Designing a minibinder against a STAS domain-containing protein

The target is a STAS domain-containing protein from Acidobacteriota.

Target sequence: MPTQITQIDDASGAHTILRIAGSLTLADAELLACICTELQAQRDVHITLDLSDLNFLDSDSAAVLARLKQQHGIALEGVHLLVQQVIDQAEQGQD

Starting binder sequence: PTREEREAAYNRLQEHMEDLEPEIREAERRAGRSPEARRELRDLKERYRNYSRLQEAIGRRLAA

Co-folded model of the target and the binder:
């Protein structure tokens, strides 16, 4: 299933949820990173990535998500156990 | 992000939107006879609009 990205803003515009579904490959992970940084550049917003419907995450994509979390203050929520393990590996700098 | 990364993101959103177009046309053909196709059509159009809004946001940076 291809990556689906849905943007959900709160009424004030101070908090945005990006809901990610399907399979996340590098091309779509880099798209997501660009979206996050462009939204943050346009306004003072807190971004949460909702990964509860994510079925697949490769190691390159996990590295992108780890960078977003560590360097851009992006919150990751809804992470299934197996997906969390891949993200944790990427945060440790291991491929 | 770099200009190259913005261009790649813009193009990737265009690919997603283009992939949705035949699904939307198929759902439109079936919507008159199928409540399921009408729900699918609403969902597909909402996804298309969402991708279009994100693409516009990135496009404003490319035009600067």
């Amino acid at each position: 299933m291809p990556t689906q990205i849905t943007q959900i803003d709160d009424a004030s515009g101070a908090h945005t949820i990006l809901r990610i579904a399907g399979s996340l490959t590098l091309a779509d992970a880099e798209l997501l990173a660009c979206i996050c940084t462009e939204l943050q550049a346009q306004r003072d917003v807190h971004i949460t990535l909702d990964l509860s419907d994510l079925n697949f995450l490769d190691s390159d994509s996990a590295a992108v998500l780890a960078r977003l979390k560590q360097q851009h203050g992006i919150a990751l929520e809804g992470v299934h156990l197996l997906v969390q393990q891949v993200i944790d590996q990427a945060e440790q700098g291991q491929d | 992000p770099t200009r190259e990364e913005r261009e790649a993101a813009y193009n990737r959103l265009q690919e997603h939107m283009e992939d949705l177009e035949p699904e939307i046309r198929e759902a439109e053909r079936r919507a008159g006879r199928s409540p399921e196709a009408r729900r699918e059509l609403r969902d597909l159009k909402e996804r298309y609009r969402n991708y279009s809004r994100l693409q516009e946001a990135i496009g404003r940076r490319l035009a600067a």

All structures and binding outcomes here are predicted by computation, and none comes from an experiment.

1. A9L enlarges an alanine in the binder's first helix that rests against target Cys34. Predicted binding is much weaker than for the starting design, which remains the running best. The variant cannot be placed on the target with confidence, possibly because leucine needs more room than this spot offers.

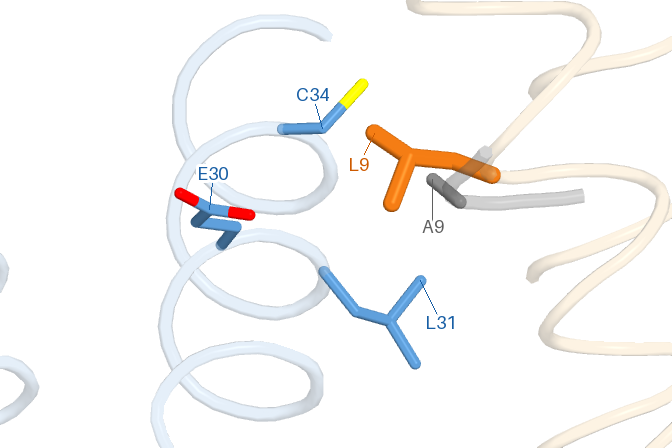
Close-up of A9L, with the old side chain gray, the new one orange, and target Glu30, Leu31 and Cys34 blue. Only one of the repeated predictions is pictured each time, with dashes for its possible hydrogen bonds; only those that persist from model to model count as bonds in the text.

2. R6L replaces a first-helix arginine that lies against target Glu38 and forms a salt bridge with it. Predicted binding is essentially unchanged, and the mutation is not kept. The leucine only grazes target Cys34, so this particular salt bridge appears dispensable.

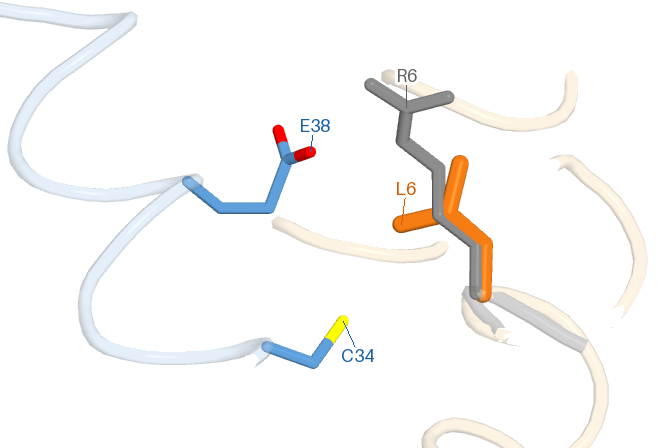
R6L beside target Cys34 and Glu38.

3. P1L changes the binder's N-terminal proline, which contacts target Cys34 and Thr37. The result is weaker predicted binding. Leucine keeps both contacts, but binder Tyr51 loses its packing and backbone hydrogen bond with target Ile5, suggesting that the binder sits differently.

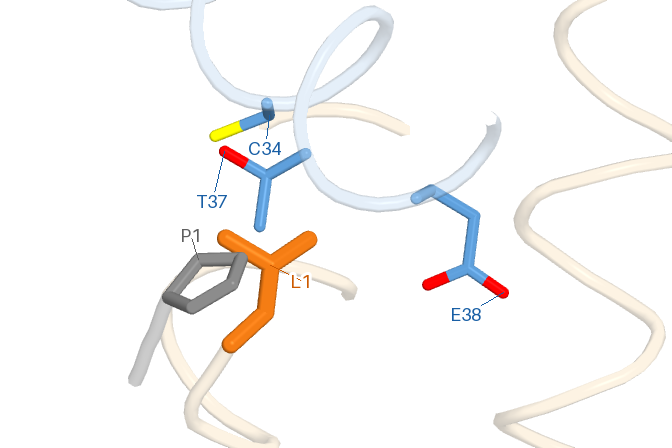
P1L with target Cys34, Thr37 and Glu38.

4. A8R puts arginine in place of a first-helix alanine that has no consistent contact with the target. Predicted binding is stronger, and this variant becomes the running best. Arg8 just reaches target Glu30, while binder Pro1 loses contact with target Cys34. Attraction between opposite charges, which needs no tight packing, probably explains the gain.

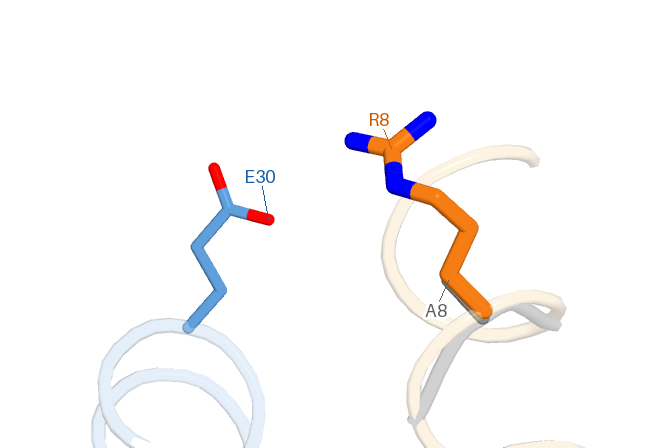
A8R and target Glu30.

5. L13E swaps a first-helix leucine, packed against target Leu31, for glutamate. Predicted binding becomes far weaker, and no reliable bound arrangement emerges. The likely cost is stripping water from a charged group to press it against a hydrophobic side chain.

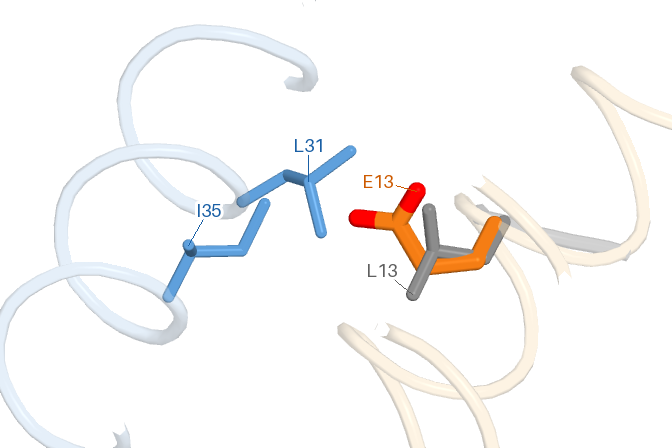
L13E overlaid on the earlier design's pose, with target Leu31 and Ile35.

6. R47H alters an arginine in the binder's second helix that lies against Gln4 on a target strand. This variant has weaker predicted binding. Histidine still touches Gln4 and adds a hydrogen bond to target Thr6, and binder Pro1 regains target Cys34. These contacts do not explain the decline.

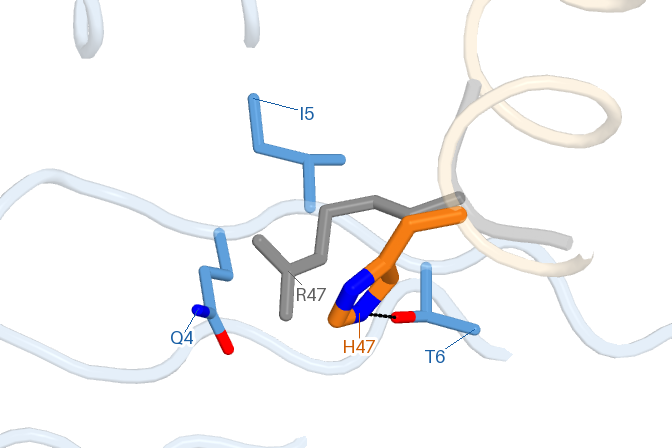
R47H alongside target Gln4, Ile5 and Thr6.

7. L54G removes a second-helix side chain that meets target Ile35. Predicted binding is weaker. Glycine makes no lasting contact, and binder Asn50 loses its hydrogen bond to the backbone of target Ile5. Both the missing hydrophobic packing and glycine's tendency to loosen helices may contribute.

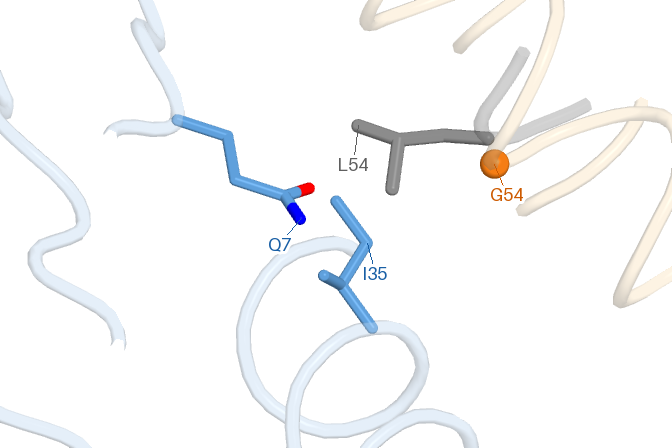
L54G with target Gln7 and Ile35.

8. N50H replaces the second-helix asparagine that hydrogen-bonds to the backbone of target Ile5. Stronger predicted binding makes A8R+N50H the running best. Histidine preserves that bond, lies along target Ile5, Thr6 and Gln7, and hydrogen-bonds to Gln7. Binder Ala57 also meets target Glu38. The ring seems to help by covering more of the strand while retaining asparagine's polar role.

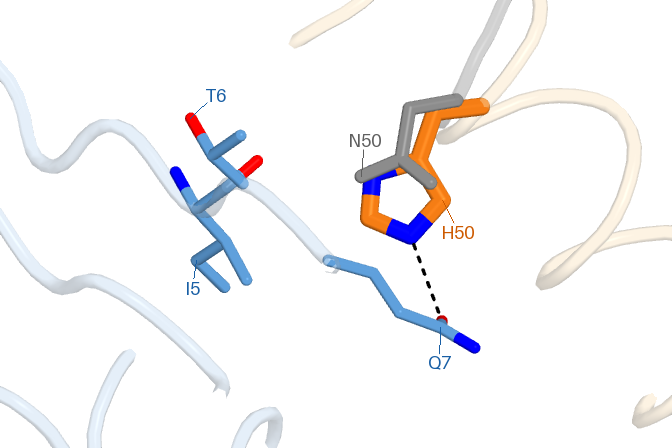
N50H beside target Ile5, Thr6 and Gln7.

9. L54T substitutes threonine for the binder leucine that contacts target Ile35. Predicted binding comes out much weaker. Threonine still touches Ile35, but binder Ala57 and Ile58 lose target Glu38 and Cys34, which binder Arg6 and Pro1 respectively pick up. Together with the glycine variant, this suggests that position 54 needs a sizeable, helix-favoring hydrophobic residue.

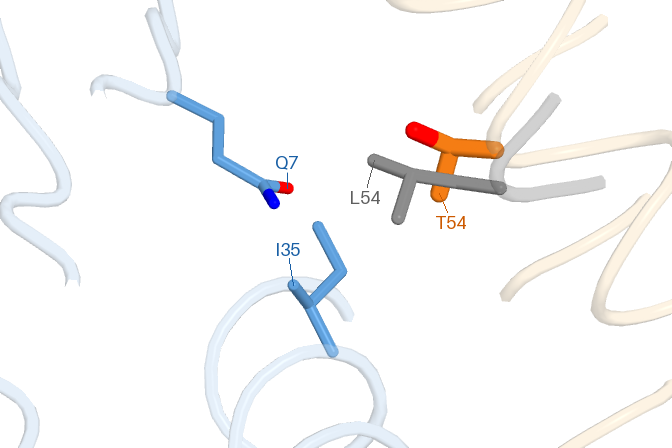
L54T with target Gln7 and Ile35.

10. H16F exchanges a first-helix histidine that touches target Thr3 and hydrogen-bonds to target Asp28. Binding is predicted to be far weaker. Phenylalanine contacts target Thr3, Ile5 and Leu31 but cannot make the hydrogen bond. Binder Ile58 also leaves target Cys34, and binder Glu5 comes near the similarly charged target Glu30. Broader packing apparently cannot replace the polar pairing.

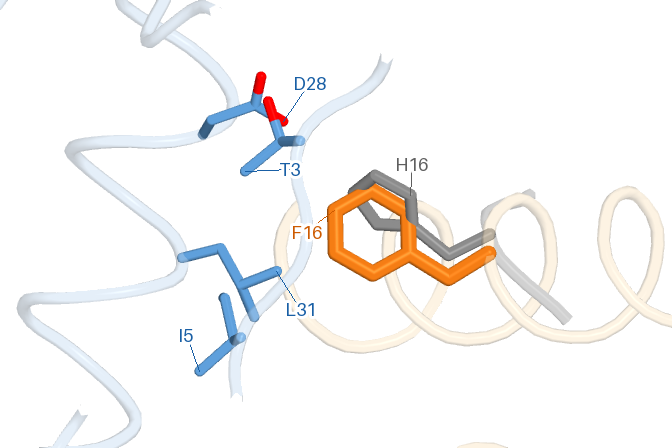
H16F among target Thr3, Ile5, Asp28 and Leu31.

11. Y51V shortens a second-helix tyrosine that rests on target Ile5 and hydrogen-bonds to its backbone. Much weaker predicted binding follows. Valine has no persistent target contact, and neighboring His50 loses its packing with target Ile5 and Gln7 and its bond to Gln7. Tyrosine probably both grips the strand and helps hold His50 against it.

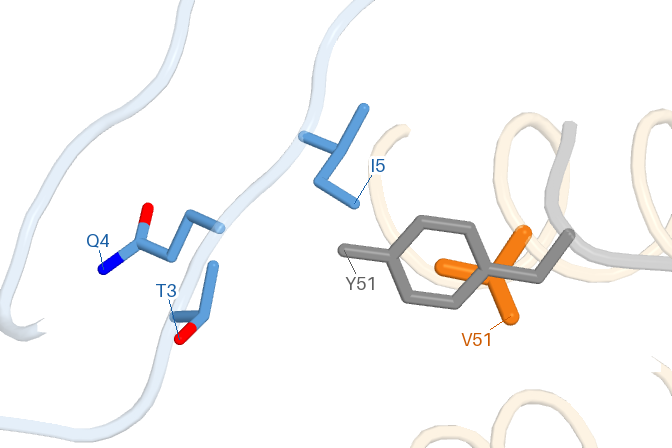
Y51V with target Thr3, Gln4 and Ile5.

12. R47T places threonine where the binder's arginine meets target Gln4. Predicted binding is weaker, and threonine only brushes Gln4. Since histidine also falls short here, arginine's length or positive charge may be what matters.

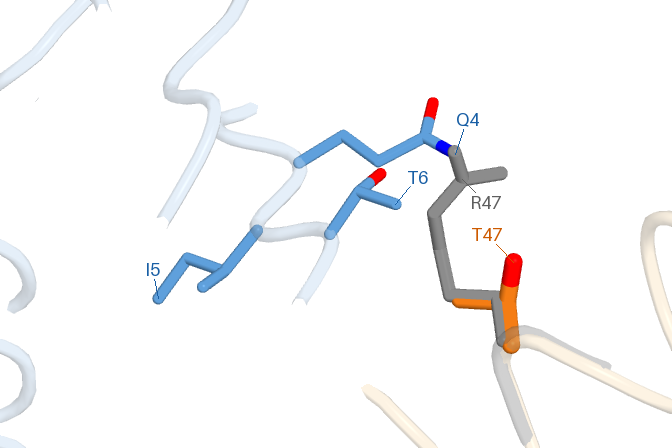
R47T alongside target Gln4, Ile5 and Thr6.

13. L13D puts aspartate in place of the binder leucine that sits against target Leu31. The variant shows far weaker predicted binding and no dependable placement on the target. As with glutamate, a negative charge seems poorly suited to this hydrophobic contact.

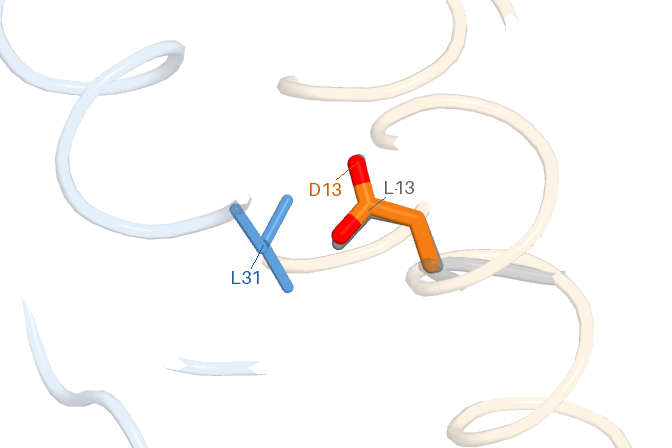
L13D overlaid on the earlier design's pose, with target Leu31.

14. R12Q neutralizes a first-helix arginine that forms a salt bridge with target Asp28 and leans on target Leu31. Predicted binding is much weaker. Glutamine touches target Ala27, Asp28 and Leu31 and hydrogen-bonds to Asp28, while binder Arg47 gains a hydrogen bond to target Gln4. Neutral hydrogen bonds appear to be a poor substitute for this charge pair.

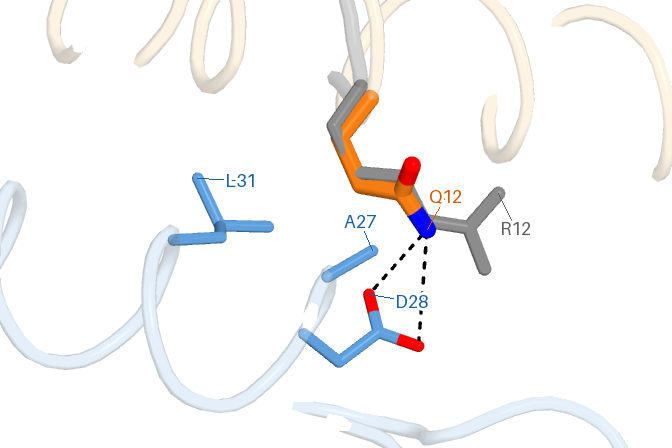
R12Q beside target Ala27, Asp28 and Leu31.

15. R61F replaces a second-helix arginine that both packs against target Glu38 and pairs with its charge. This gives far weaker predicted binding. Phenylalanine retains the packing alone, so the lost salt bridge is the likely cause. Binder Arg6 was replaceable despite bridging to the same glutamate, so salt bridges to one partner need not be equally valuable.

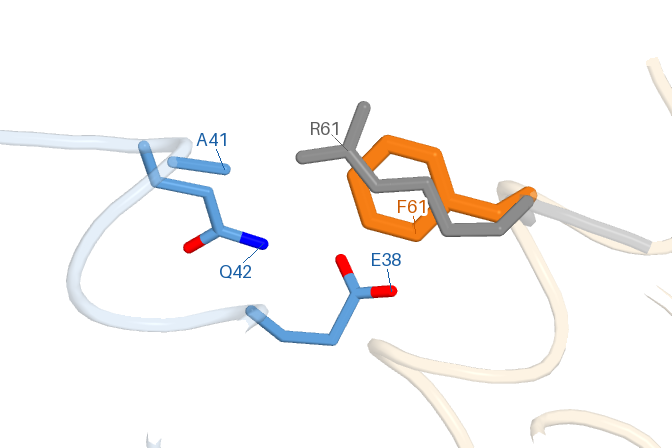
R61F with target Glu38, Ala41 and Gln42.

16. R8E reverses the charge of binder Arg8, which in the running best forms a salt bridge with target Glu30. Predicted binding turns much weaker. The new glutamate sits close to Glu30, and binder Ala57 loses target Glu38, although binder Arg6 and Arg47 gain polar contacts. Electrostatics plausibly explains all the residues tried here: arginine attracts, alanine is neutral and glutamate repels.

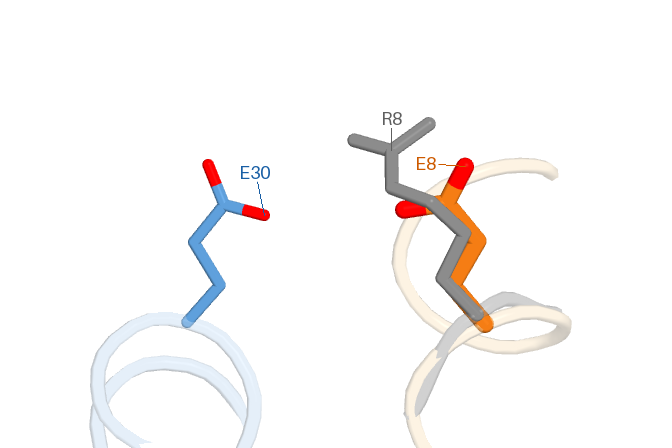
R8E and target Glu30.

The overall best design is A8R+N50H, with a confidently modelled interface and much stronger predicted binding than the starting design.

Final binder sequence: PTREERERAYNRLQEHMEDLEPEIREAERRAGRSPEARRELRDLKERYRHYSRLQEAIGRRLAA

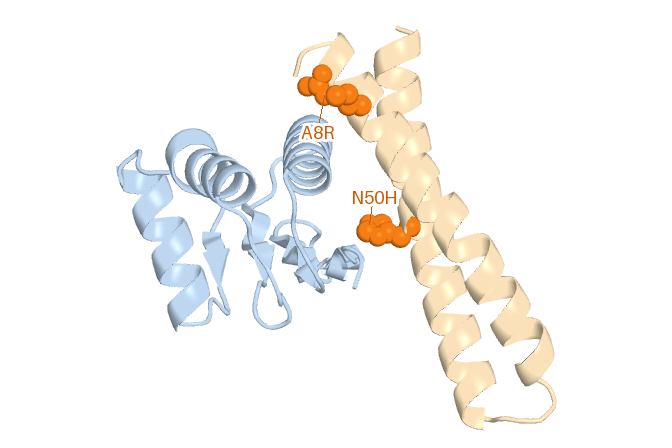
The whole final complex, with the target pale blue, the binder pale orange and the side chains changed by A8R+N50H as orange spheres.

The predictions favor a binder that meets the target's acidic helical surface with positive charge: Arg8 for target Glu30, Arg12 for Asp28 and Arg61 for Glu38, with binder His16 adding a hydrogen bond to Asp28. At the nearby nonpolar patch, they favor leucines at binder positions 13 and 54, against target Leu31 and Ile35, and a small alanine at position 9 beside target Cys34. Along the target strand from Gln4 to Gln7, they favor a long arginine at binder position 47 and rings that both pack and hydrogen-bond, His50 and Tyr51.

The changes to avoid, on these predictions, are acidic residues at binder positions 8 and 13, added bulk at 9, leucine at 1, shorter side chains at 47, 51 and 54, loss of the hydrogen bond at 16, and loss of positive charge at 12 or 61.